# A nanobody against the helical face of YdgT

The nanobody in this study covered a largely helical surface of the transcription modulator YdgT from Mixta, where aromatic and aliphatic side chains lay among acidic and basic ones.

Target sequence: MTTQDYLLKFRKVNTSESLEKLFDHLNYSLTDDQELMNMYRAADHRRAELVSGGRLFNLGEVPKSVWRYVI

Starting nanobody: QVQLVESGGGLVQAGDSLTLSCAASGRSVSTYAMGWFRQHPGKEREFVASILGIRDLTYYADSVKGRFTISRDDVKNMVYLQMNSLKPEDTAVYYCAASDSYRLPFVEEGYKYWGQGTQVTVSS

Here is the predicted structure of the unmutated complex.
């Protein structure tokens, strides 16, 4: 699965709590390094969307100012 | 106190290879994420590569995939960036960085500790 595929999976949940539960499940279950990194990138992207009031961004288009609110 | 010191920069010709090193102290390079960023003249720093302590996961910017390799040596507490097939557009100051979490390993906002940078200049 690509980063976009994982992002669509993460967009099915709408709270930080549900996002982190899905992330933890995938982090335990995935064994392929490239899929793990694709999933990690998508999880961070979705964290940025959730801190932006649920606004959706295309991959690579999260405004730089948003990242400070994810940490 | 965490300190990062880059070395290995220099002037090279297009097509050459170069290895950057980052000596870390005050923290293990296997803790959370270590990353390489670069800054072109007049531009913001951009992500180059990262390596996570979990399973040695690595990630690369699209512009360097297949040409650059990040690695680390836990015994020497070093992080490396092997740069092959260098192009003039790779000319930048390269920074080593270390994070406080596994979040955001591919953006500069995820990194707390930074080196002073090492200049890489690729002539055509």

Numbering runs sequentially along each chain, not by an antibody scheme. At the start, the binder's CDR2 loop lay against target L36, M37 and Y40, while CDR3 reached target E20, R41, D44, W67 and V70. All structures and outcomes were computed, with a prediction model's assessment of the interface standing in for experiment. Each trial altered the best design so far, called the template.

## Trial 1: F106Y

Binder F106, in CDR3, rested against target R41 and D44. Tyrosine in its place was predicted to boost binding greatly. The ring kept both contacts and added a hydrogen bond to D44, suggesting that the carboxylate welcomed a hydroxyl donor. F106Y entered the template.

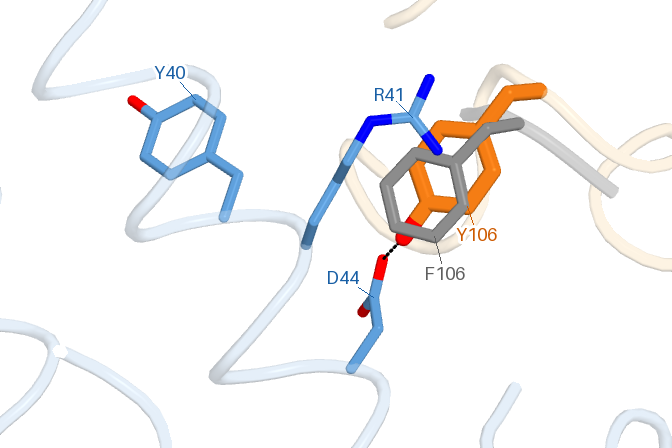
F106Y beside target Y40, R41 and D44, with the old side chain gray, the new one orange and target residues blue. These views use one predicted model apiece and draw its polar contacts as dashes; the text counts only contacts that most of the models share.

## Trial 2: D100T and Y106F

Binder D100, which had no steady target contact, became threonine, and Y106, bonded to target D44, reverted to phenylalanine. The pair ranked worse and was dropped. T100 found no partner, and F106 touched only target R41. Given the first trial, the missing hydroxyl was the likely cause.

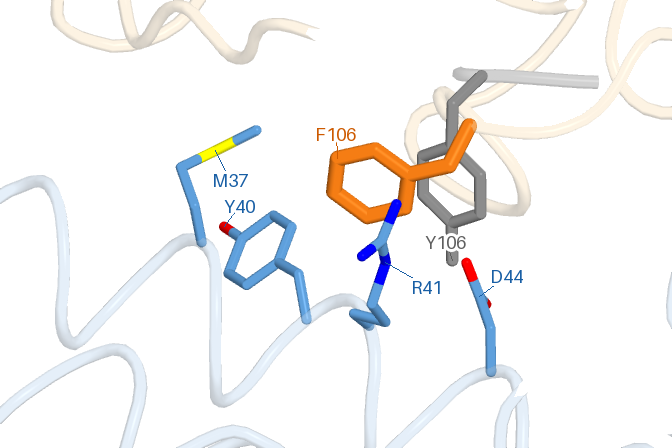
Y106F beside target M37, Y40, R41 and D44.

## Trial 3: L57S and G110N

These mutations replaced binder L57, which lay against target D33, M37 and Y40, and G110, which grazed target I71. By the model, the variant was far less likely to bind, and it could not be placed reliably. Serine may have sacrificed hydrophobic contact, or asparagine may have strained CDR3.

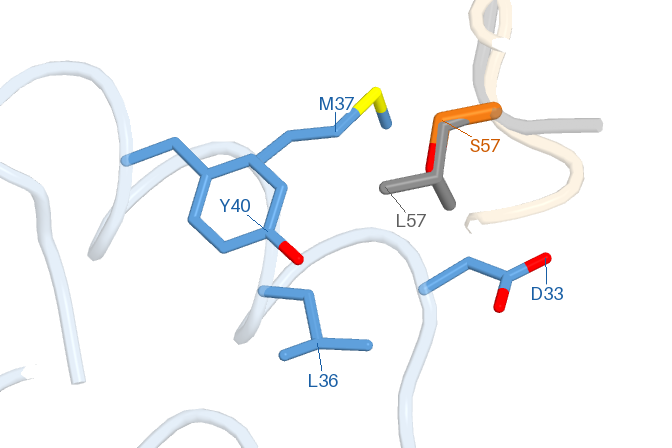
L57S, laid onto the template's pose, near target D33, L36, M37 and Y40.

## Trial 4: Y106K

Lysine replaced binder Y106, the ring bridging target R41 and D44. The result was far inferior by the score, with no dependable binding geometry. Although lysine could in principle pair with D44, it probably lost the ring's packing and brought a like charge near R41.

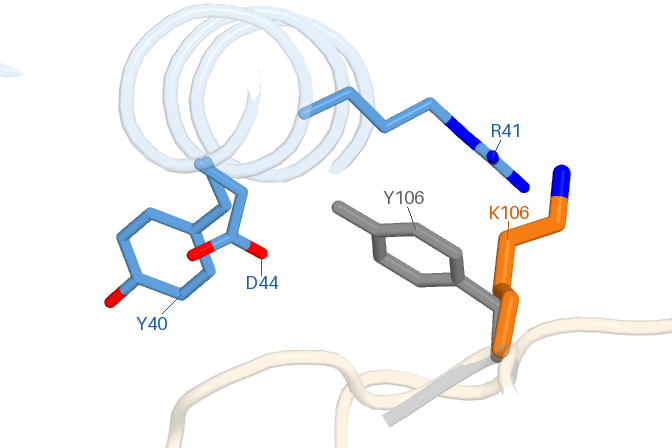
Y106K, laid onto the template's pose, near target Y40, R41 and D44.

## Trial 5: Y106L

The same tyrosine, on target R41 and D44, became leucine. This was predicted to diminish binding. L106 kept R41 but lost D44, and binder R103 and L104 lost polar links to the target, although binder R55 gained some. Hydrophobic bulk alone apparently could not keep CDR3 fully seated.

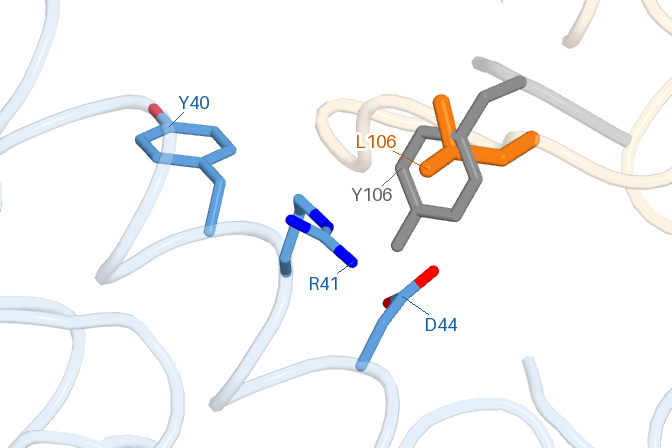
Y106L beside target Y40, R41 and D44.

## Trial 6: P105K and V107L

Binder P105 and V107, which only brushed target D44 and W67 respectively, became lysine and leucine. The design ranked far worse. No trustworthy complex emerged, so contacts could not show which mutation was responsible.

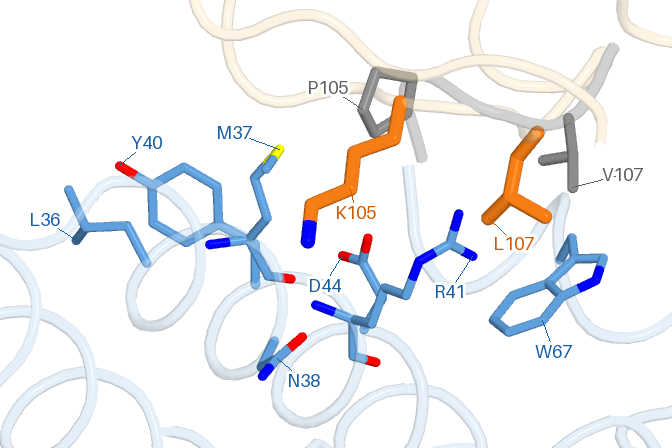
P105K and V107L, laid onto the template's pose, near target M37, Y40, D44 and W67.

## Trial 7: L57T and Y106R

Threonine replaced binder L57, on target D33, M37 and Y40, while arginine replaced binder Y106, on target R41 and D44. Predicted binding diminished sharply, and the nanobody's placement became uncertain. The result echoed lysine at 106, though the shorter side chain at 57 may also have contributed.

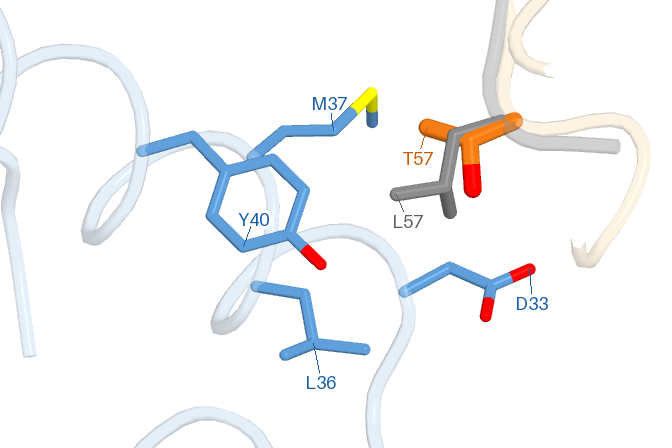
L57T, laid onto the template's pose, near target D33, L36, M37 and Y40.

## Trial 8: R103D

This mutation reversed the charge of binder R103, which formed a salt bridge with target E20, bonded to the backbone of target V70 and lay against the like-charged target R47. By the score it was far inferior, and the model settled on no convincing arrangement. Aspartate might have suited R47, but probably forfeited arginine's polar links and repelled E20.

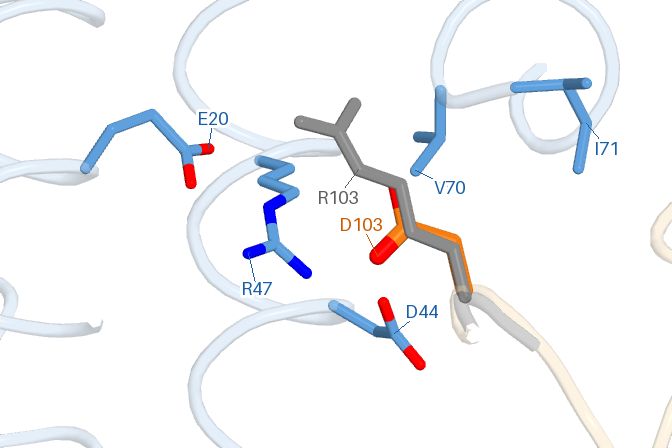
R103D, laid onto the template's pose, near target E20, R47 and V70.

## Trial 9: G110L

Binder G110, in glancing contact with target I71, became leucine. The model found binding far less likely and offered no reliable complex. As asparagine here had also accompanied a large loss, the loop may have needed glycine's small size or backbone freedom.

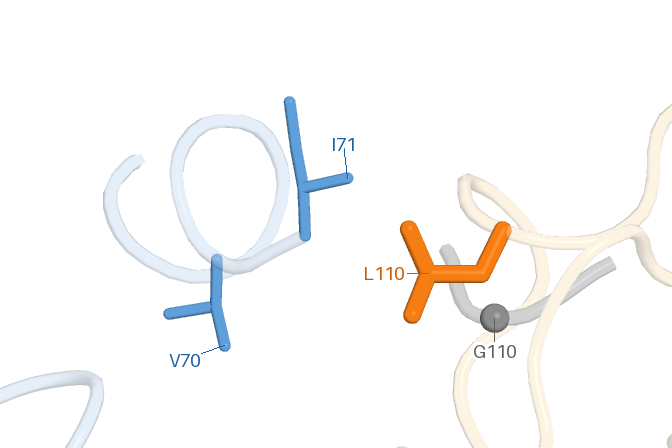
G110L beside target V70 and I71.

## Trial 10: P105W and V107R

The template still carried only F106Y when binder P105 and V107, lightly touching target D44 and W67, became tryptophan and arginine. The pair ranked better and was carried forward. W105 settled against target M37 and Y40, R107 lay on target W67, and binder R55 and Y59 gained hydrogen bonds. An indole can cover a hydrophobic patch, and arginine often pairs well with aromatic rings, so either mutation could have helped.

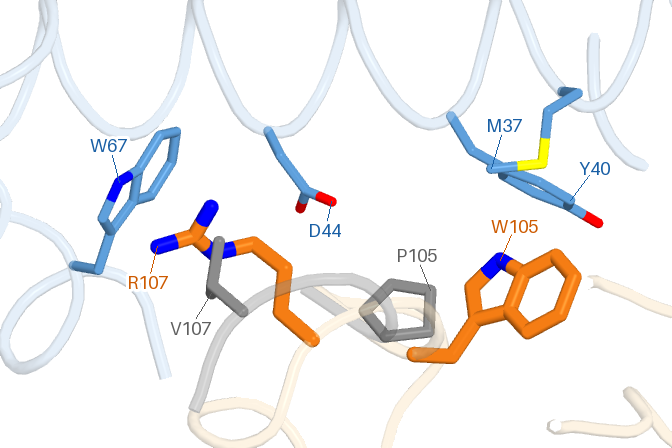
P105W and V107R beside target M37, Y40, D44 and W67.

## Trial 11: Y106G

Glycine replaced binder Y106, which now touched target M37 and R41 while bonding to D44. A large fall in binding was predicted, with no well-defined docking. Removing the side chain presumably cost both packing and the hydrogen bond, and may have loosened the loop.

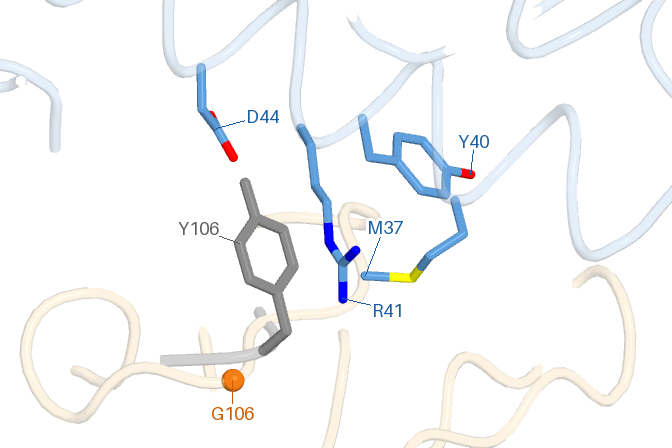
Y106G, laid onto the template's pose, near target M37, Y40, R41 and D44.

## Trial 12: R55K

Binder R55, in CDR2, touched target L36 and bonded to the backbones of target N27 and L30. Lysine there was superior by the score and joined the template. K55 kept the L36 contact and the N27 bond, gave up L30 and leaned against N27. This small rearrangement did not clearly explain the gain.

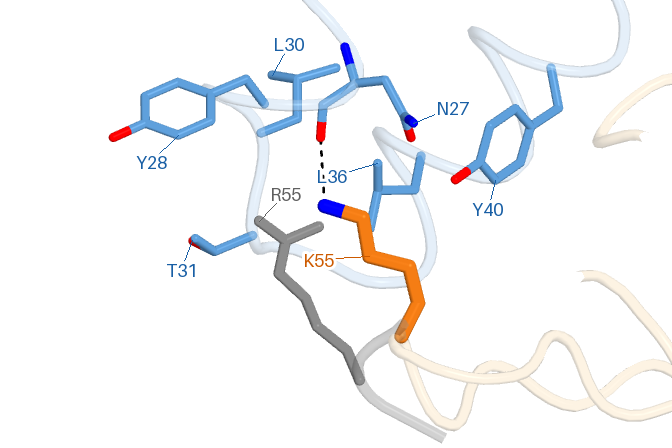
R55K beside target N27, L30 and L36.

## Trial 13: I54S and Y111F

Serine replaced binder I54 and phenylalanine replaced binder Y111, neither of which had a lasting target contact. By the model, this design was more likely to bind, and it became the template. The new residues also stayed clear of the target, so contacts offered no explanation. Either might have influenced loop shape.

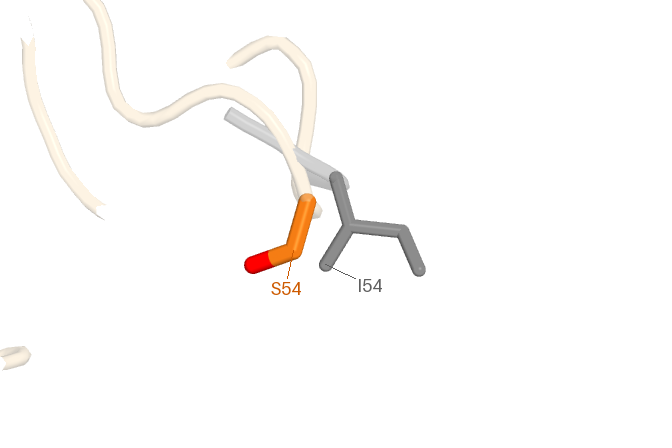
I54S, with no target residue close enough to be drawn.

## Trial 14: K55R and Y106F

Binder K55, on target N27 and L36, and binder Y106, bonded to target D44, returned to their starting identities. The variant ranked far worse. R55 regained its bond to the target L30 backbone, while F106 lay among target M37, Y40 and R41 without bonding to D44. Each mutation undid a separately tested gain, so both probably contributed.

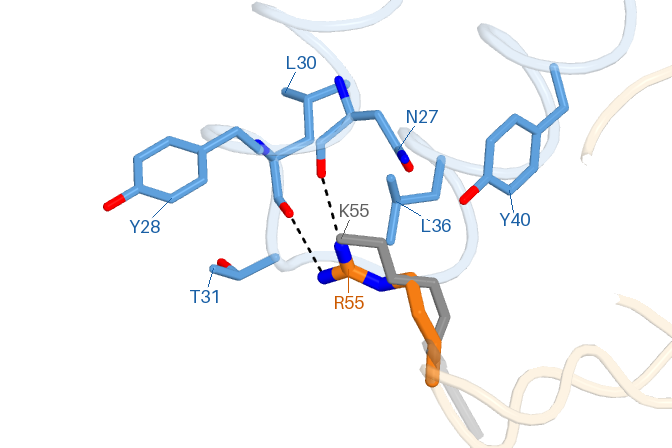
K55R beside target N27, L30 and L36.

## Trial 15: K55V and Y102D

Valine replaced binder K55, on target N27 and L36, and aspartate replaced binder Y102, on target F23 and Y40. Predicted binding was about unchanged, and the template was kept. V55 lost the backbone bond and merely skimmed the target, D102 retained tyrosine's partners, and binder L57 picked up target L36. Both positions may have been tolerant, or opposing effects may have cancelled.

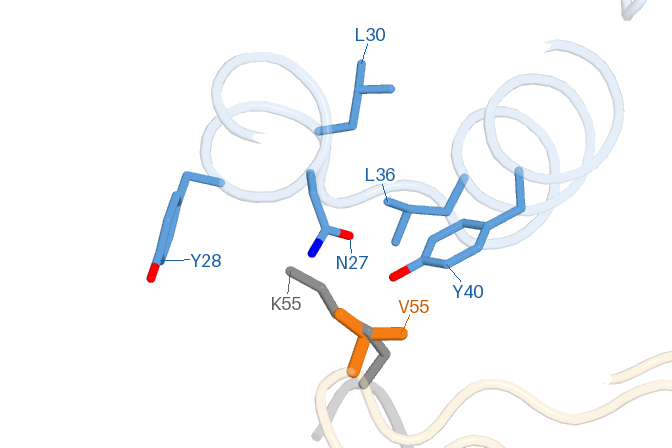
K55V beside target N27, L36 and Y40.

## Trial 16: L104H

Histidine replaced binder L104, which nestled against target D44, W67 and V70 and bonded to D44 through its own backbone. The mutation was predicted to diminish binding greatly. H104 kept those contacts, while binder R103 shifted its hydrogen bond from the backbone of target V70 to that of I71. Contacts alone hardly explained the loss, but a polar imidazole probably suited this hydrophobic niche poorly.

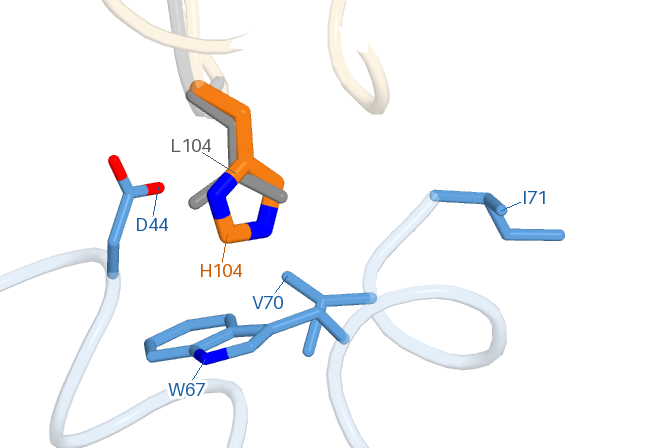
L104H beside target D44, W67, V70 and I71.

## The design with I54S, R55K, P105W, F106Y, V107R and Y111F

The best design came from trial 13. It ranked far better than the start, and its interface was predicted with confidence.

Final sequence: QVQLVESGGGLVQAGDSLTLSCAASGRSVSTYAMGWFRQHPGKEREFVASILGSKDLTYYADSVKGRFTISRDDVKNMVYLQMNSLKPEDTAVYYCAASDSYRLWYREEGFKYWGQGTQVTVSS

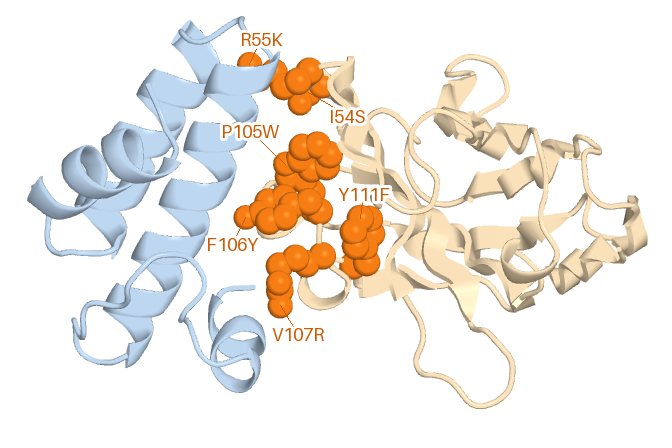
The whole final complex, with the target pale blue, the binder pale orange and side chains that differ from the start as orange spheres.

The predictions favored an interface carried by CDR3. The clearest preferences were for arginine at binder 103 to reach target E20 and the V70 backbone, leucine at 104 against target W67 and V70, and tyrosine at 106 to lie on target R41 while bonding to D44. Tryptophan at binder 105, over target M37 and Y40, and arginine at 107, on target W67, were supported only as a pair, as were the noncontacting binder S54 and F111. In CDR2, lysine outranked arginine at 55, and leucine seemed worth keeping at 57, though it was never changed alone.

The predictions argued against an acid at binder 103, histidine at 104, bulk at 110 and every tested alternative to tyrosine at 106.